Biochemist: The target is an MmcQ/YjbR family DNA-binding protein from a Chloroflexota bacterium. Its site mixes aliphatic and aromatic side chains with arginines and lysines, so a binder must cover greasy surface while accommodating charge.

The target sequence: MSAQALENLRALKDCSAGQRVTFQARVLRLWDVGGLRMCLVGDDSALMRVEIAEAGVLERKSYEFRDALVRQYPGGWHSATLDEESRVVPLDYEVQISQDEEYIERTFKILSGVQRKKGRAAGRLGPWRHPSSKERGGE

The starting minibinder, 63 residues long: QERRRSYTYEEFKELVEEAREVLGLSPAQYARLLAFLKLFRDPPASDEVIDAFLDFVISLRFQ

Structural biologist: All the structures and binding outcomes here are computed predictions, with no experiments behind them.

Biochemist: Does F56S+I58Y strengthen the binder's hold on the target?

Structural biologist: No, predicted binding gets weaker. In the binder's third helix, I58 rests against target L47 and L111, while F56 grazes target G75. The variant has no reliable pose. Tyrosine may be too bulky beside those leucines, but this trial cannot separate the substitutions. The starting design remains the parent, the best so far.

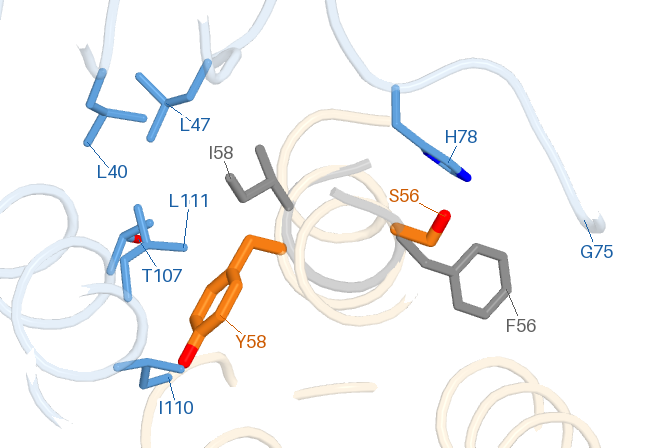
F56S+I58Y laid onto the parent's pose near target L47, G75 and L111, with old side chains gray, new ones orange and target residues blue. Here and below, any dashes link polar atoms that lie close in one sampled model; the discussion ignores those that don't recur across predictions.

Biochemist: If I58A were the only difference from the parent, would binding remain the same?

Structural biologist: No, it is predicted to increase. Alanine keeps target L111 and exchanges L47 for M48 and R49. The pose shifts, and binder D51 gains a backbone hydrogen bond with target R49, although contacts with target K118 disappear. A small side chain probably lets the helix settle against the target's strand. I58A is carried forward.

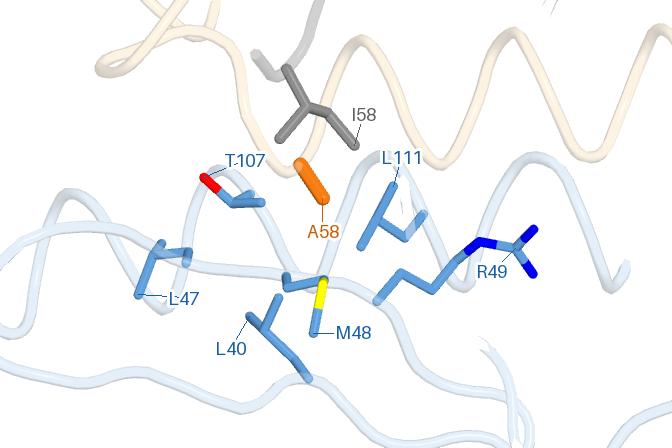
I58A beside target L47, M48, R49 and L111.

Biochemist: Would D55Y hurt how this binder sticks?

Structural biologist: Yes, it's predicted to hurt badly. Binder D55 forms a salt bridge with target R49 and hydrogen bonds with Y73 and S79. Tyrosine removes the charge and probably overfills this polar spot, and no convincing pose emerges. The parent stays.

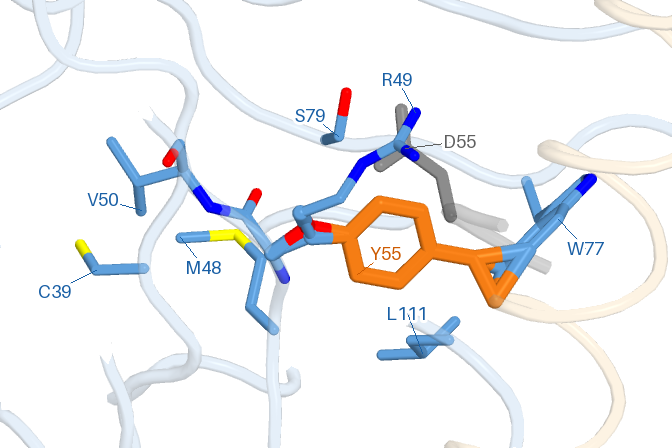
D55Y among target R49, W77 and S79.

Biochemist: Does F36L+P43T+F56A weaken or strengthen the association?

Structural biologist: It does neither in the prediction. Binder positions 36 and 56 contact target W77 before and after, while loop position 43 has no lasting contact either way. The pose shifts and binder R32 and L60 also reach that tryptophan, without net benefit. None of the three is kept.

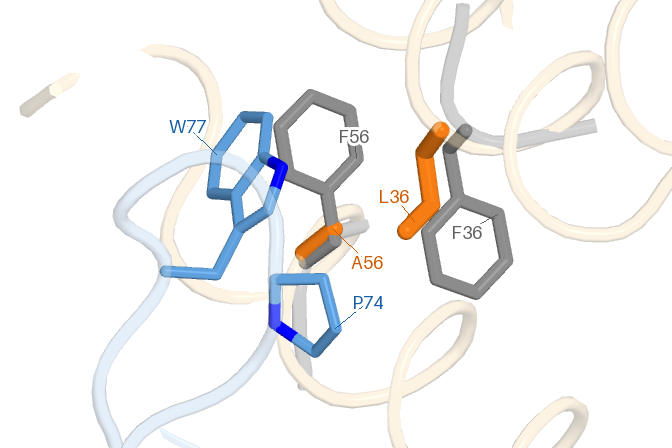
F36L and F56A near target P74 and W77.

Biochemist: Does F56A alone tighten the hold?

Structural biologist: Yes, modelled binding strengthens. Alanine still meets target W77, and in the shifted pose binder Y7 lies against target V114 and K118, while binder E11 regains its salt bridge to K118. Losing the ring may allow better seating, a benefit the accompanying substitutions apparently offset in the previous trial. F56A joins the parent.

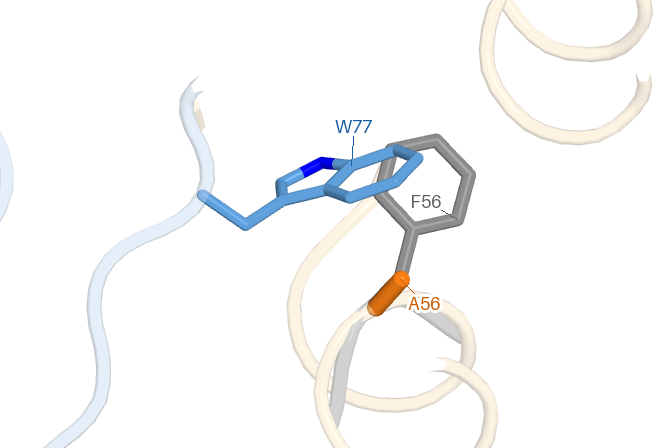
F56A beside target W77.

Biochemist: With E2R+R3Y as the only difference, would binding stay the same?

Structural biologist: No, it is expected to increase. Neither binder loop residue has a steady contact in the parent. Now R2 touches target L36 and forms a salt bridge with E51, while Y3 covers target V33 and Q115. As the pose shifts, binder R32 hydrogen bonds to the backbone of target G75. Charge pairing and aromatic packing could each contribute, and both substitutions are kept.

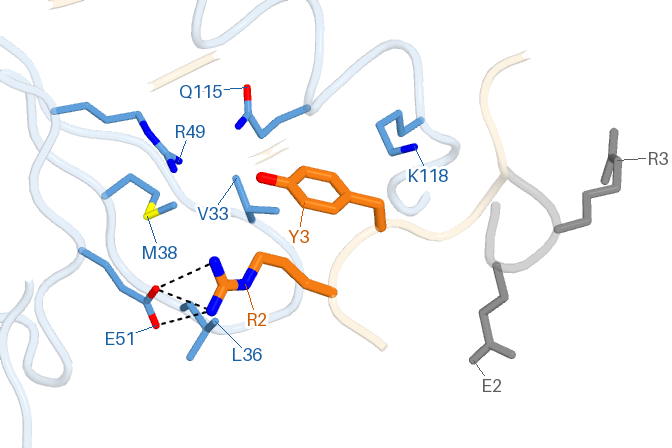
E2R+R3Y near target V33, L36, E51 and Q115, with the old binder laid onto the new pose.

Biochemist: Would R4K+R32I hurt binding?

Structural biologist: Yes, the predicted loss is large, with no dependable pose. Binder R4 only brushes target K118, whereas R32, in helix 2, has that G75 hydrogen bond and leans on target W77. Isoleucine's side chain cannot donate the bond, making it the likelier but unproven cause. Both are dropped.

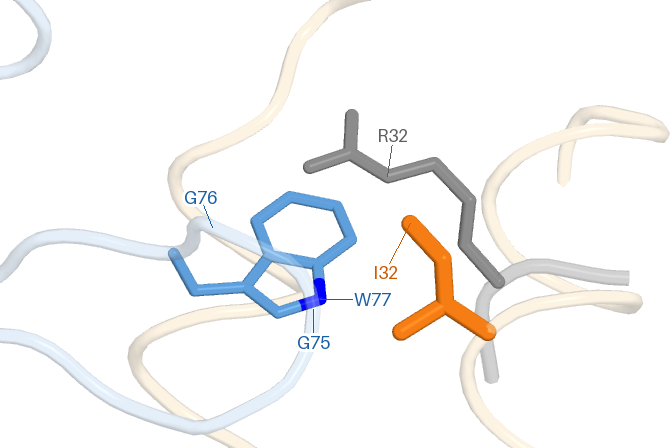
R32I laid onto the parent's pose beside target G75, G76 and W77.

Biochemist: Does F36M+D55R+S59E weaken or strengthen the association?

Structural biologist: It weakens the predicted association greatly, leaving the pose uncertain. In the parent, F36 contacts target W77, D55 pairs with target R49, and S59 skims the neighbouring strands. Arginine at 55 would face another positive charge, a plausible cause, though the other substitutions may matter. The parent is unchanged.

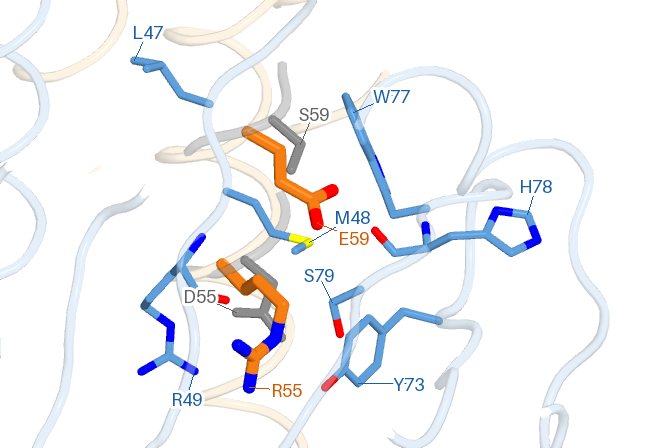
D55R and S59E laid onto the parent's pose near target R49, Y73, W77 and H78.

Biochemist: Does F36L+D55S+S59Q strengthen the hold?

Structural biologist: Yes, computed binding strengthens. Binder Q59 reaches further than serine, lying against target W77 and H78 and hydrogen bonding to the H78 backbone. S55 replaces the salt bridge to target R49 with a hydrogen bond and still contacts Y73. L36 leaves target W77 and just grazes P74. The credit cannot be divided here, and all three carry forward.

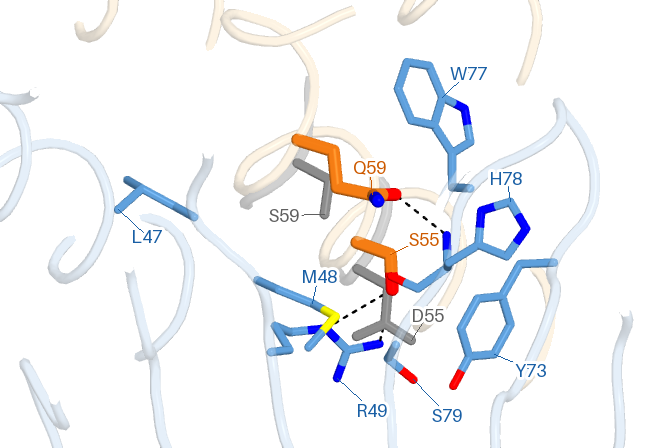
D55S and S59Q with target R49, Y73, W77 and H78.

Biochemist: If only Q59R changed, would binding remain the same?

Structural biologist: No, it is predicted to fall sharply. Glutamine's neutral amide suits the backbone of target H78. Arginine is longer and brings positive charge near target R49, which may explain why no credible pose appears. Q59 stays.

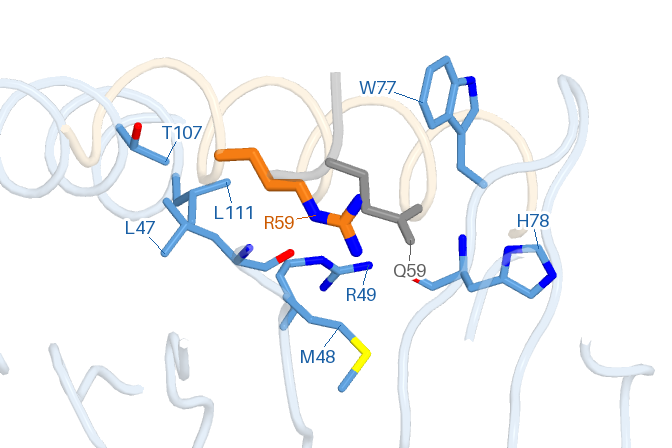
Q59R laid onto the parent's pose near target R49, W77 and H78.

Biochemist: Would L54I+Q63Y hurt how the binder sticks?

Structural biologist: No, the prediction shows no real effect. Isoleucine keeps leucine's contacts with target R49, L111 and V114. The terminal tyrosine keeps target K13 and W77 and adds a hydrogen bond to H78, but binder Y7 and L23 lose some packing. Gains and losses may cancel, and neither substitution is retained.

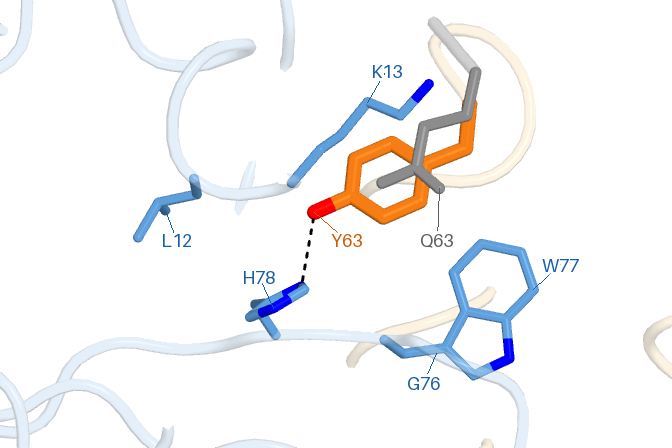
Q63Y beside target K13, W77 and H78.

Biochemist: Does S55A+A56R+Q59R weaken or strengthen the association?

Structural biologist: It weakens it severely in the model, with no trustworthy pose. The binder loses the hydroxyl that bonds to target R49 and acquires two arginines at positions facing target W77. Q59R is already damaging alone, so this says little about the other two. The parent stands.

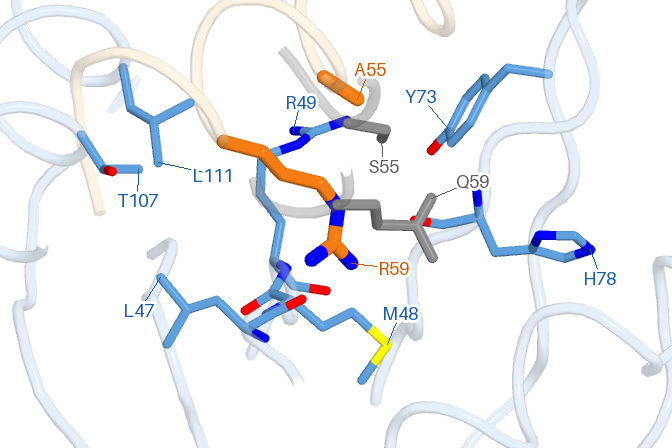
S55A and Q59R laid onto the parent's pose near target R49, Y73 and H78.

Biochemist: Does R5Q+Y7H+V57M strengthen the grip?

Structural biologist: No, predicted binding gets much weaker. In the parent, R5 lies against target K117, Y7 hydrogen bonds to the backbone of target V114, and V57 nestles against target I110 and L111. Histidine may not reach that backbone, or methionine may crowd the helix, but without a reliable pose the cause stays open. None is kept.

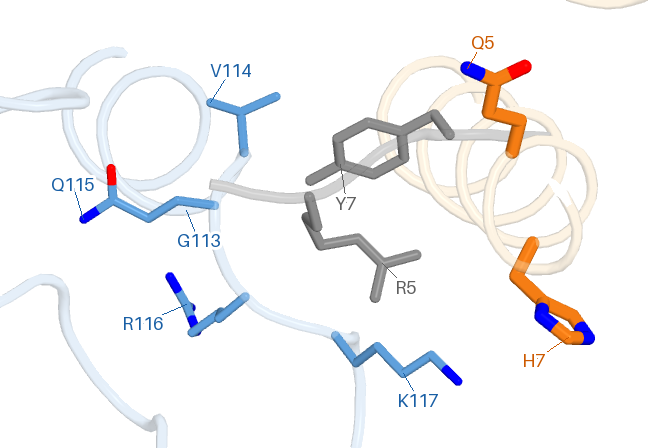
R5Q and Y7H laid onto the parent's pose near target V114 and K117.

Biochemist: If R4G+A45V+L60V were the only difference, would binding be unchanged?

Structural biologist: No, it increases in the prediction. Glycine gives up a glancing contact with target Q115, binder position 45 still has no steady partner, and valine touches target W77 as leucine does. The contacts don't explain the gain. All three enter the parent.

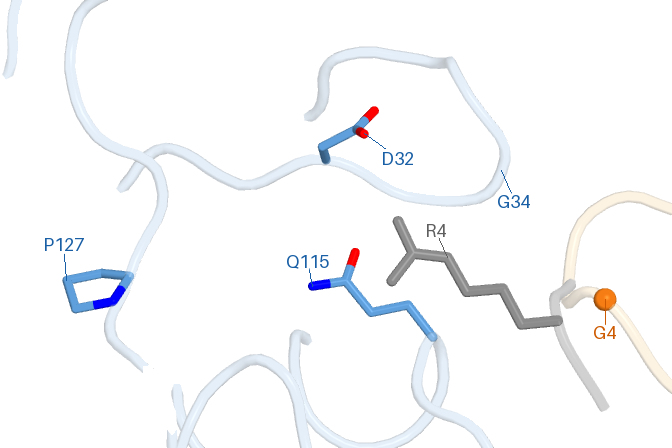
R4G near target D32, G34 and Q115.

Biochemist: Would S55D hurt binding?

Structural biologist: Yes, it's predicted to hurt a great deal, even though aspartate restores the salt bridge with target R49 and the hydrogen bond to S79. Binder Q59 loses its packing against target H78, and binder L23 loses target T107. Earlier parents accommodate aspartate alongside S59, so it may conflict with the arrangement around Q59. Serine stays.

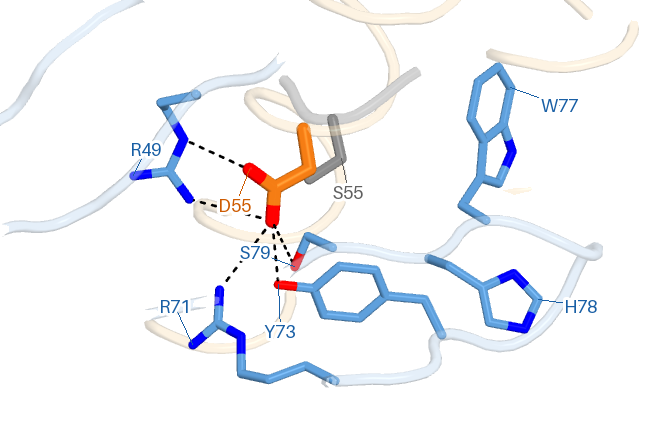
S55D among target R49, Y73, H78 and S79.

Biochemist: Does V22A+E48D+I50M weaken or strengthen the association?

Structural biologist: Neither, by the prediction. Alanine keeps the backbone hydrogen bond with target R106 but loses valine's packing against R106 and I110. Binder position 48 leaves target P74 and skims Y73, while position 50 remains at the fringe of target V114. The lost contacts seem peripheral. The parent is retained.

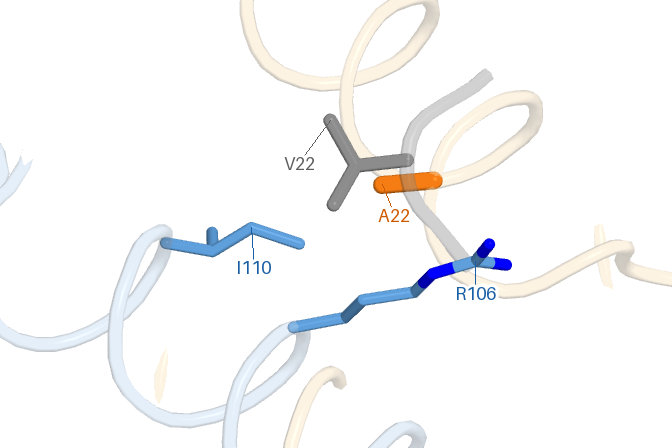
V22A beside target R106 and I110.

Biochemist: Which design comes out best overall?

Structural biologist: The one carrying E2R+R3Y+R4G+F36L+A45V+D55S+F56A+I58A+S59Q+L60V. It is predicted to bind far better than the start, with a confidently modelled interface.

Its sequence: QRYGRSYTYEEFKELVEEAREVLGLSPAQYARLLALLKLFRDPPVSDEVIDAFLSAVAQVRFQ

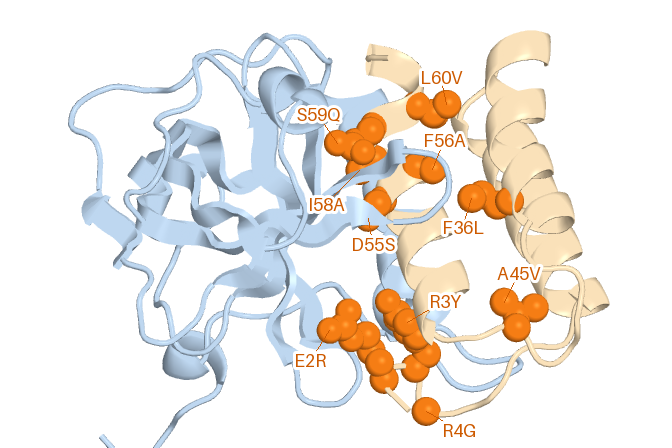
The final complex, with the target pale blue, the binder pale orange and side chains that differ from the start as orange spheres.

Biochemist: So what does this target want from a binder?

Structural biologist: The predictions favor a third helix with small side chains facing the target's strands: serine at 55 bonding to target R49, and alanines at 56 and 58 against target W77 and M48. Glutamine at 59 reaches the backbone of target H78. Around that centre, hydrophobic binder residues L23, F53, L54 and V57 cover the target helix bearing I110, L111 and V114, while binder F62 lies over target S45, A46 and L47.

In the binder's opening loop, they favor arginine at 2 for target E51 together with tyrosine at 3 for target V33, with Y7 still bonded to target V114. They disfavor tyrosine at 55, aspartate there in the final setting, and arginine at 59. Arginine at 55, tyrosine at 58 and replacing binder R32 or Y7 are suspect only from combined substitutions. Close fit appears to count for more at this centre than an added salt bridge.